# Substitutions in a minibinder for an Undibacterium DUF1801 protein

The target is a DUF1801 domain-containing protein from Undibacterium.

Target sequence: MAASKNPTLSSFEAVFALASEEQRPIVEALHQKILSVHPGAYMLAWPKQGIVSYGFGPRKMLDHYAYIGIQAKHTNLGFYRGTSLSDPAVLLEGTGKSLRHVKISTLAQVASPSVLALLKNAIAAQSTHAKSEA

Starting binder sequence: DAAVEAFEDELEAFREVAERVENEELRRELLRAFLTLGRRKIRRVRRGELDEEDFIIILFRAVERLEDAAGDDEEAKEVKDYIKGD

Here is the predicted structure of the unmutated complex.
């Protein structure tokens, strides 16, 4: 079964190409980490905004749980409903009404149990939300 | 109006981050640029020329880019240029 929907391969490639040589392994590791927890993730890309988004369907505000955001000097792992996630390691940053993110600069951070826990919780919460909406 | 509500939410976040920009002139230029972007894009959303979800993405990415740049005037100017180029 395909791990995700891919509306255009060039759009995903365009976003990932924005990553510096130093960031590329991190972006790839984050992408693979998300797919390892959610093999069937519905994926969308915004090359101009430099993000790849992951969810259960096409509605960003309702269906999606996380995104990878390419920044100049690091990679953001963002959570659309980050204010509602348990975050005992205090990894989440941001000023939005519901959006929060973790700044990722190393592969060790991608591998961290605290980041994985945030991701798993966000996916699980969204899965329940998406199922009840269906 | 959902597009107006989304813009107001993101404008509130943008203002909060912009307060971290010590250069007063640059801070005002950033706020003006964001307001101009939002007003321009809202008209396109209302005309069916821009998807509402894409509009929201554009706005929150501007906020996130400024969060990284607010402590450095040259980086904040780059964010201003990004906003104006959208």
């Amino acid at each position: 079964m395909a791990a995700s929907k891919n509306p255009t391969l060039s759009s995903f490639e365009a976003v990932f190409a924005l990553a510096s040589e130093e960031q590329r392994p991190i972006v790839e590791a984050l992408h693979q980490k998300i797919l390892s927890v959610h093999p069937g993730a519905y994926m969308l890309a915004w090359p101009k905004q430099g993000i790849v988004s992951y969810g259960f369907g096409p509605r960003k505000m309702l269906d999606h749980y996380a995104y990878i955001g390419i920044q100049a000097k690091h990679t953001n792992l963002g959570f659309y409903r980050g204010t509602s996630l348990s975050d005992p390691a205090v990894l989440l940053e941001g000023t939005g009404k519901s959006l929060r993110h973790v700044k990722i600069s190393t592969l060790a951070q991608v591998a961290s149990p605290s980041v994985l826990a945030l991701l798993k919780n966000a996916i699980a919460a969204q899965s329940t939300h998406a199922k009840s909406e269906a | 109006d959902a597009a107006v509500e989304a813009f107001e939410d993101e404008l509130e976040a943008f203002r909060e981050v912009a307060e971290r920009v010590e250069n007063e002139e640059l801070r005002r230029e950033l706020l003006r640029a964001f307001l101009t972007l939002g007003r321009r894009k809202i008209r396109r959303v209302r005309r069916g020329e821009l998807d509402e979800e894409d509009f929201i993405i554009i706005l929150f990415r501007a906020v996130e880019r400024l969060e990284d740049a607010a402590g450095d005037d040259e980086e904040a100017k780059e964010v201003k240029d990004y906003i104006k180029g959208d």

All structures and binding effects described here come from computation, and none has been measured.

## Ala13 to Leu and Asp86 to Trp

The binder's Ala13 grazes target Thr95 and Gly96, while its Asp86 forms a salt bridge with target Lys48 and a hydrogen bond with Gln49. With leucine at 13 and tryptophan at 86, how does affinity compare with the start?

Predicted affinity is far lower, and no reliable binding position emerges. Either added bulk or lost polar contacts could be responsible. The starting sequence remains the working design.

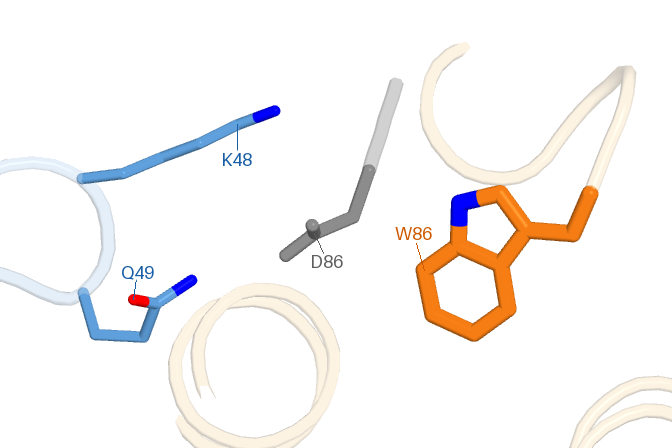
Asp86 to Trp, overlaid on the earlier pose near target Lys48 and Gln49, with the old side chain gray, the new one orange and target residues blue. Only one of the repeated predictions is pictured each time, with dashes for its possible hydrogen bonds; some don't hold up in repeat predictions, and the text doesn't count them.

## Glu64 to Leu

Glu64, in binder helix 3, rests against target Tyr67 and hydrogen-bonds to it. Is leucine here a gain or a loss?

It is a large predicted loss, leaving the binder's placement uncertain. Leucine's side chain cannot hydrogen-bond, which suggests that nonpolar contact alone does not satisfy this site.

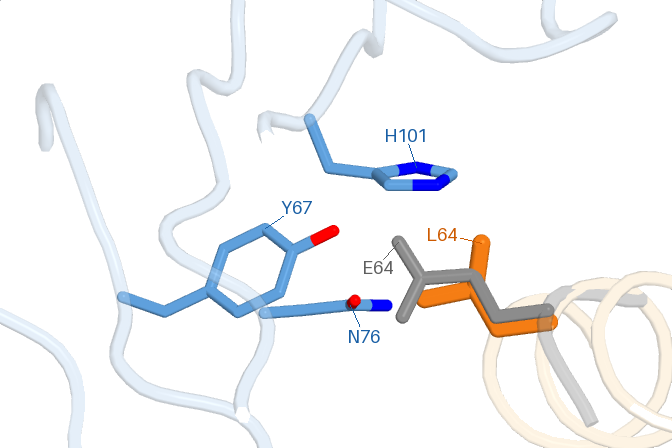
Glu64 to Leu, overlaid on the earlier pose near target Tyr67, Asn76 and His101.

## Asp51 to Gln, Arg61 to His and Tyr82 to Leu

Binder Asp51 pairs with target Lys60, and binder Tyr82 brushes target Lys48 and Gln49. The binder's Arg61 lies against target Gln49, Ile51 and Gly69, hydrogen-bonding to Gln71 and the backbone of Gln49 and Ile70. Does replacing all three enhance binding?

No, predicted binding drops sharply, with no dependable model of the complex. Histidine is probably too short to maintain arginine's network, though the other substitutions may contribute.

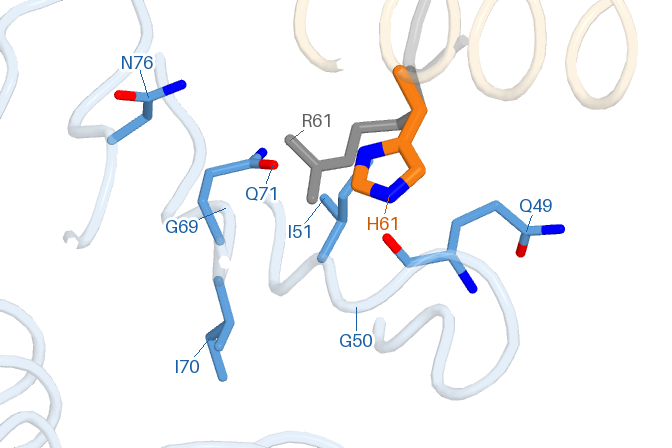
Arg61 to His, with target Gln49, Ile51, Gly69, Ile70 and Gln71.

## Glu16 to Asp, Asp51 to Arg and Ile58 to Leu

The binder's Glu16, Asp51 and Ile58 meet target Thr95, Lys60 and Gln49, respectively. True or false: these substitutions change binding very little?

False; modelled binding deteriorates. Asp16 and Arg51 hold no lasting contact, and Leu58 only skims target Gln49. Any of these diminished contacts could account for the decline.

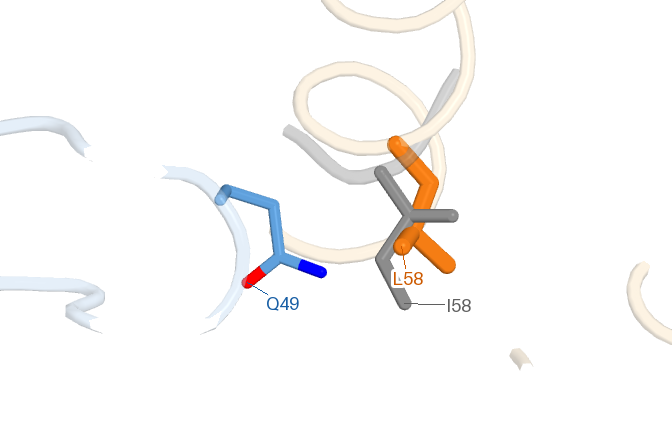
Ile58 to Leu, with target Gln49.

## Glu53 to Val, Glu64 to Tyr and Asp86 to Glu

Binder Glu53 leans on target Lys60, binder Glu64 bonds to target Tyr67, and binder Asp86 engages target Lys48 and Gln49. Imagine all three replaced: how would affinity compare?

It is predicted to be much lower, without a trustworthy binding position. The loss of Glu64 is a plausible cause, given the leucine result, but this variant does not isolate it.

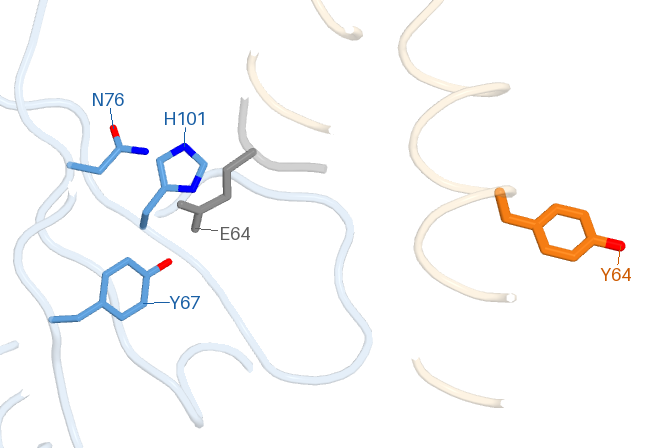
Glu64 to Tyr, overlaid on the earlier pose near target Tyr67, Asn76 and His101.

## Ala62 to Ile

Ala62, in binder helix 3, makes no sustained contact with the target. Is isoleucine a gain or a loss?

It is a predicted gain, and joins the working design. Ile62 also stays clear of the target, but contacts shift elsewhere. Binder Glu53 reaches target Met61, the backbone of binder Glu64 bonds to target Gln71, and binder Tyr82 bonds to the backbone of target Lys48. Meanwhile, Glu64 stops resting against target Tyr67, and binder Glu67 loses its bonds to target Thr95. The larger side chain may adjust how the binder's helices sit together.

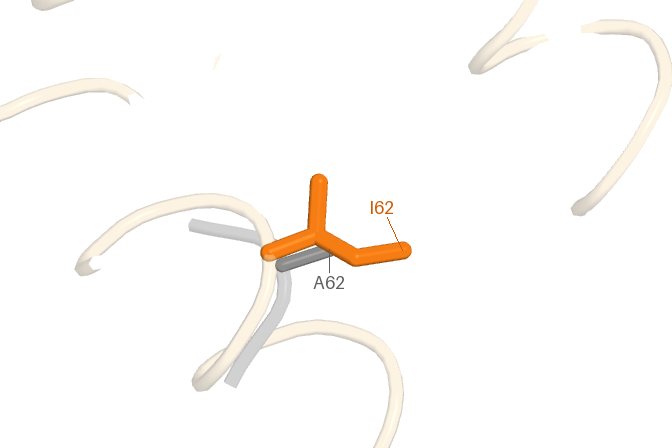
Ala62 to Ile, with no target residue close enough to draw.

## Ala13 to Thr

Ala13, in binder helix 1, now sits against target Thr95. Does threonine enhance binding?

No, it greatly reduces predicted binding. Thr13 still meets Thr95, but binder Glu53 loses target Met61, and binder Glu64 loses its backbone bond to target Gln71. A branched side chain may need more room than this spot offers, nudging the binder aside.

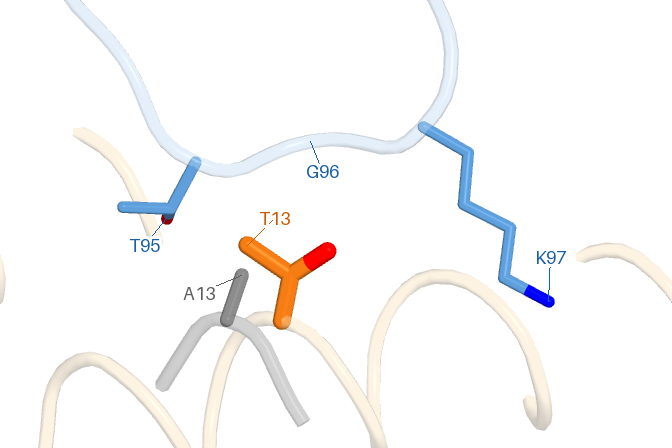
Ala13 to Thr, with target Thr95, Gly96 and Lys97.

## Glu8 to Arg and Lys80 to Glu

Neither Glu8, in binder helix 1, nor Lys80, in helix 4, consistently touches the target. True or false: reversing both charges leaves binding much the same?

False; computed binding improves, and both substitutions carry forward. Neither new residue engages the target, although binder Glu64 settles back against target Tyr67 and binder Glu53 stops leaning on target Met61. These shifts do not clearly explain the gain.

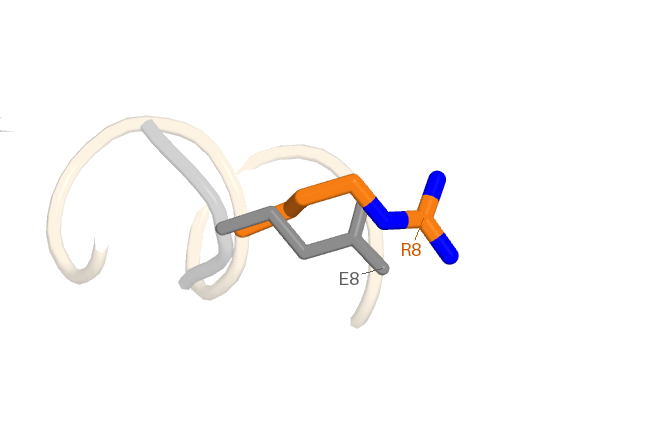
Glu8 to Arg, with no target residue near enough to show.

## Glu19 to Arg, Glu53 to Tyr and Asp73 to Val

Binder Glu53 touches target Lys60 and hydrogen-bonds to the backbone of Met61 and Leu62, while binder Glu19 and Asp73 lack regular target contacts. How would a version with these substitutions compare?

Its predicted affinity is higher, making it the working design. Tyr53 lies across target Lys60, Met61 and Leu62, and the backbone of binder Ala13 gains a hydrogen bond to target Thr95. The broad ring plausibly suits the Lys60 loop, but binder Arg19 and Val73, though still off the interface, may share the credit.

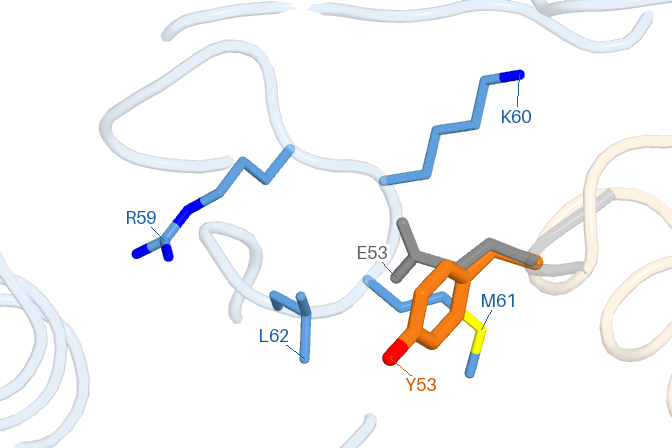
Glu53 to Tyr, with target Arg59, Lys60, Met61 and Leu62.

## Ala13 to His and Ile57 to Ser

Binder Ala13 touches and bonds to target Thr95, while binder Ile57 nestles among target Trp46, Gln49 and Met61. Is this pair of substitutions a gain or a loss?

It is a heavy computed loss, with no convincing bound arrangement. Histidine may crowd target Thr95, and small, polar serine probably gives up hydrophobic contact. Their effects cannot be separated here.

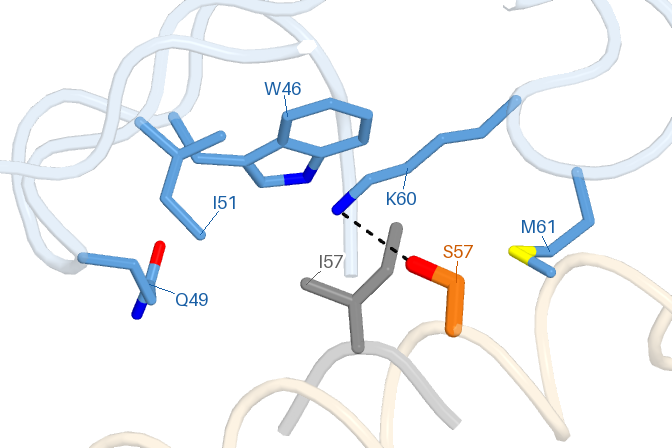
Ile57 to Ser, with target Trp46, Gln49, Ile51, Lys60 and Met61.

## Asp9 to Glu, Tyr53 to Glu and Ile83 to His

Binder Asp9 forms a salt bridge with target Lys97, binder Tyr53 covers target Lys60 through Leu62, and binder Ile83 has no regular target partner. Does this variant enhance binding?

No, modelled binding is much weaker. Glu9 keeps the bridge, Glu53 resumes its earlier bonds to the target backbone, and His83 stays out of contact. Binder Arg65 gains a bond to the backbone of target Gln49, but binder Asp68 and Glu75 lose their respective links to target His74 and Lys73. The result fits a preference for tyrosine at 53 without proving it.

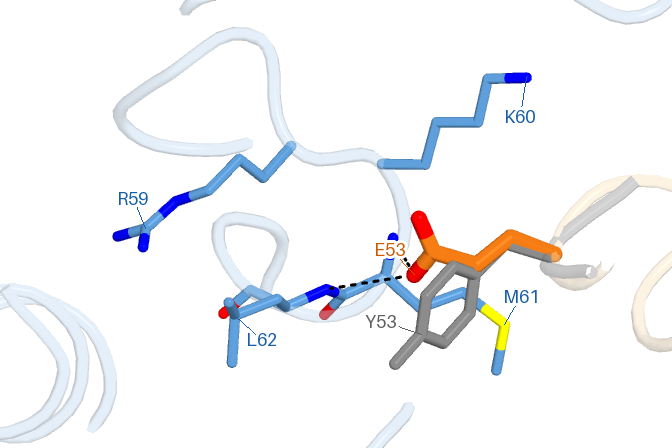
Tyr53 to Glu, with target Arg59, Lys60, Met61 and Leu62.

## Glu64 to Val

Binder Glu64 now hydrogen-bonds to target Tyr67 and Asn76, and through its backbone to Gln71. True or false: valine makes little difference?

False; predicted binding weakens. Val64 only brushes target Gln71, Asn76 and His101, and binder Ala13, Ile58 and Arg61 also give up interactions. Valine seems to lack both the reach and the polarity for this site.

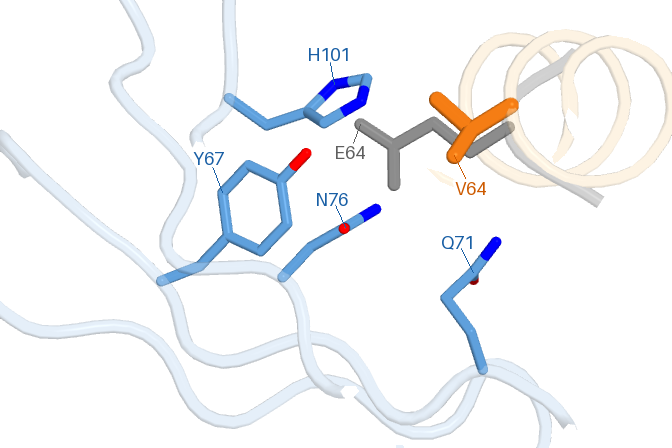
Glu64 to Val, with target Tyr67, Gln71, Asn76 and His101.

## Val17 to His

Val17, in binder helix 1, rests on target Thr95. With histidine there, how would affinity compare?

Predicted affinity is comparable, so the working design keeps valine. His17 retains the contact and adds a hydrogen bond to Thr95, while packing increases at target Lys97, His101 and Lys103. The new bond may merely repay the cost of displacing water.

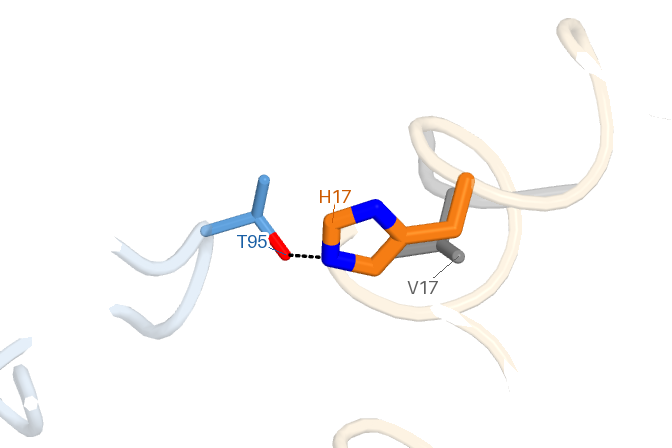
Val17 to His, with target Thr95.

## Glu16 to Asn

Binder Glu16 also lies against target Thr95. Is asparagine a gain or a loss?

The prediction is a wash, and glutamate stays. Asn16 makes the same contact, suggesting that negative charge is unnecessary here.

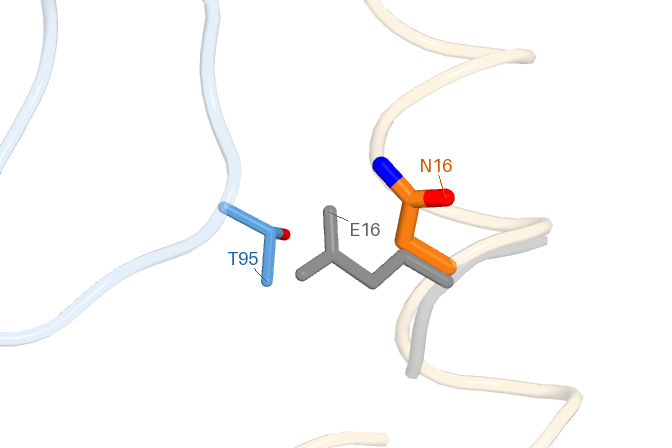
Glu16 to Asn, with target Thr95.

## Asp54 to Glu, Val63 to Ala and Glu64 to Leu

Binder Asp54 hydrogen-bonds to target Trp46 and pairs with Lys60. Binder Val63 grazes target Thr95, and binder Glu64 bonds to target Tyr67, Asn76 and Gln71. Do these helix 3 substitutions enhance binding?

No, expected binding falls steeply, and the binder cannot be placed reliably. Leucine at 64 is damaging alone in the starting design and could suffice here, so little can be inferred about the other two.

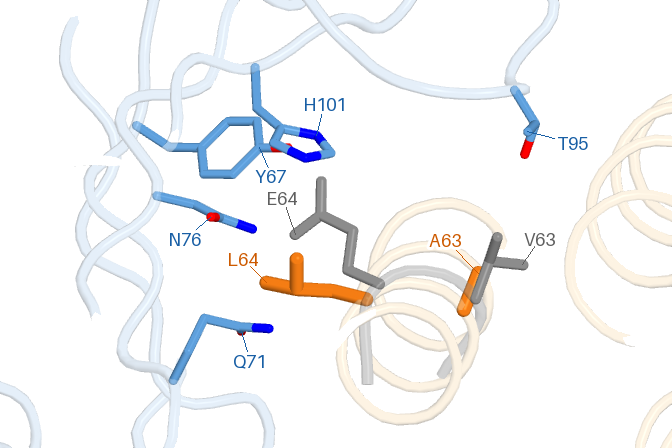
Glu64 to Leu and Val63 to Ala, overlaid on the earlier pose near target Tyr67, Gln71, Asn76, Thr95 and His101.

## Arg20 to Met, Asp51 to Thr and Asp86 to Ser

Binder Asp51 forms a salt bridge with target Lys60, while binder Arg20 and Asp86 lightly touch target Thr95 and Gln49, respectively. True or false: removing these charges hardly affects binding?

False; computed binding deteriorates badly. Thr51 scarcely reaches target Lys60, binder Met20 and Ser86 keep no contact, and binder Ala13 loses its bond to target Thr95. The missing salt bridge is a likely contributor.

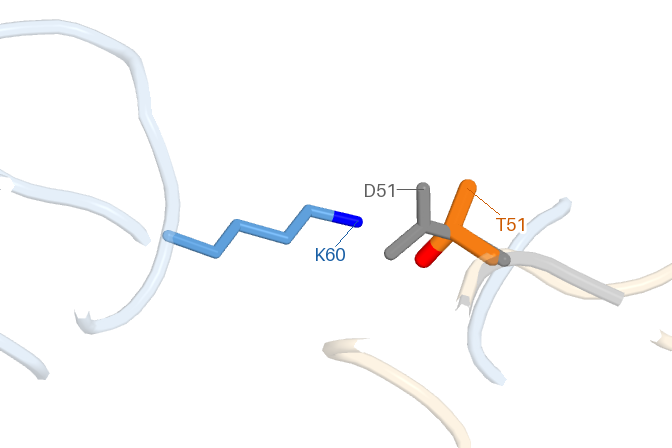
Asp51 to Thr, with target Lys60.

## Ile57 to Gln and Phe60 to Ile

Binder Ile57 contacts target Trp46, Gln49 and Met61, and binder Phe60 fits against target Tyr67, Tyr80 and Leu99. How would affinity compare with both replaced?

It is far lower in the model. Gln57 still touches target Trp46 and bonds to Tyr80, while Ile60 meets target Met61 and Leu99 but neither tyrosine. Binder Tyr82 also loses its bond to target Lys48. A new hydrogen bond apparently cannot make up for the lost hydrophobic and aromatic packing.

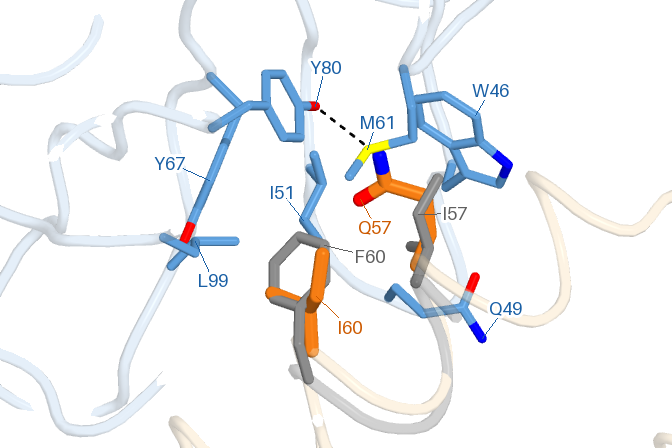
Ile57 to Gln and Phe60 to Ile, with target Trp46, Met61, Tyr67, Tyr80 and Leu99.

## Arg61 to Glu

Binder Arg61 still hydrogen-bonds to target Gln71 and the backbone of Gln49 and Ile70. Is glutamate a gain or a loss?

It is a severe predicted loss, with no credible binding position. Backbone carbonyls favor hydrogen-bond donors such as arginine, and a shorter, negative side chain probably cannot satisfy them.

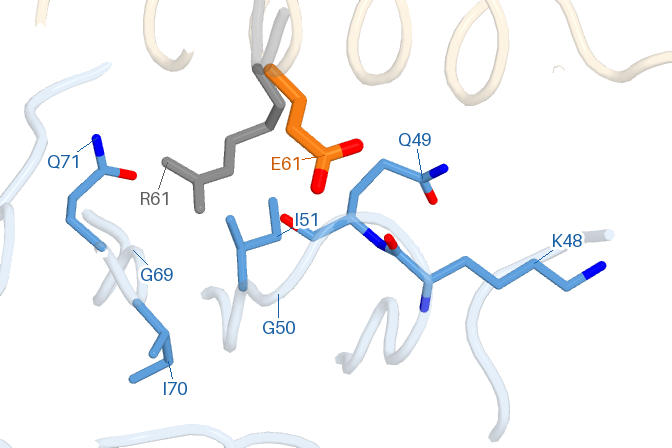
Arg61 to Glu, overlaid on the earlier pose near target Gln49, Ile51, Gly69, Ile70 and Gln71.

## Asp51 to Lys

Asp51, in the binder loop before helix 3, pairs with target Lys60. Does lysine enhance binding?

No, it strongly reduces predicted binding. Lys51 finds no stable partner, binder Asp54 no longer lies against target Lys60, and binder Ile57 loses target Met61. Losing the charge attraction probably loosens this patch. Every variant lacking Asp51 fares worse, although the contacts do not explain why the one with arginine suffers less.

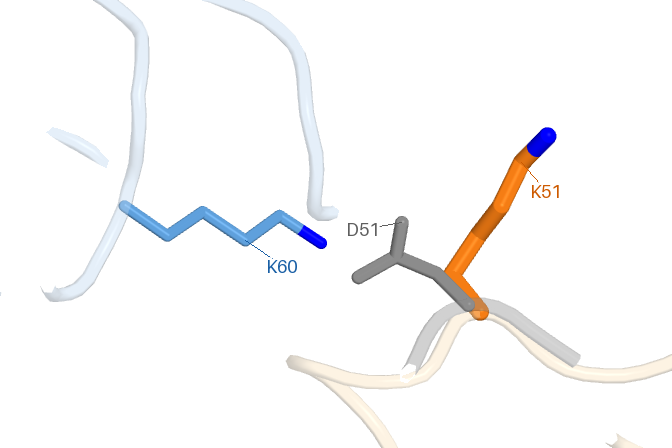
Asp51 to Lys, with target Lys60.

## The final design and what the target wants

The best design overall carries Glu8 to Arg, Glu19 to Arg, Glu53 to Tyr, Ala62 to Ile, Asp73 to Val and Lys80 to Glu. It is predicted to bind far better than the start.

Final binder sequence: DAAVEAFRDELEAFREVARRVENEELRRELLRAFLTLGRRKIRRVRRGELDEYDFIIILFRIVERLEDAAGDVEEAKEVEDYIKGD

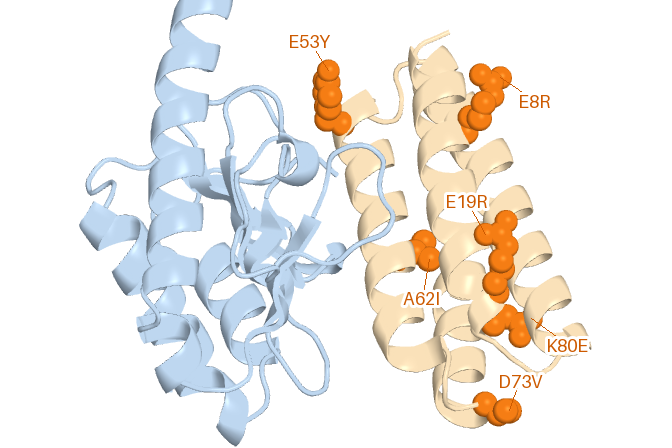
The final complex, with the target pale blue, the binder pale orange and side chains that differ from the start as orange spheres.

The predictions favor an interface carried by binder helix 3. Its polar anchors are Arg61, a long hydrogen-bond donor reaching the target backbone, and Glu64, an acceptor for target Tyr67 and Asn76. Beside them, the binder's hydrophobic Ile57 and aromatic Phe60 cover target Trp46, Met61, Tyr67, Tyr80 and Leu99, and its Tyr53 lies along the target's Lys60 loop. Support for those three comes only from combined substitutions.

Around target Lys60, the models favor negative charge, supplied by binder Asp51 and Asp54. Opposite target Thr95, they prefer a small residue at binder position 13, while tolerating asparagine at 16 or histidine at 17. Positions outside the interface can help too, as Ile62 shows.

The changes to avoid, by these predictions, are removing the acid at binder position 51, replacing Arg61, putting a hydrophobic residue at 64, enlarging Ala13, and trading the packing at 57 and 60 for smaller or more polar side chains.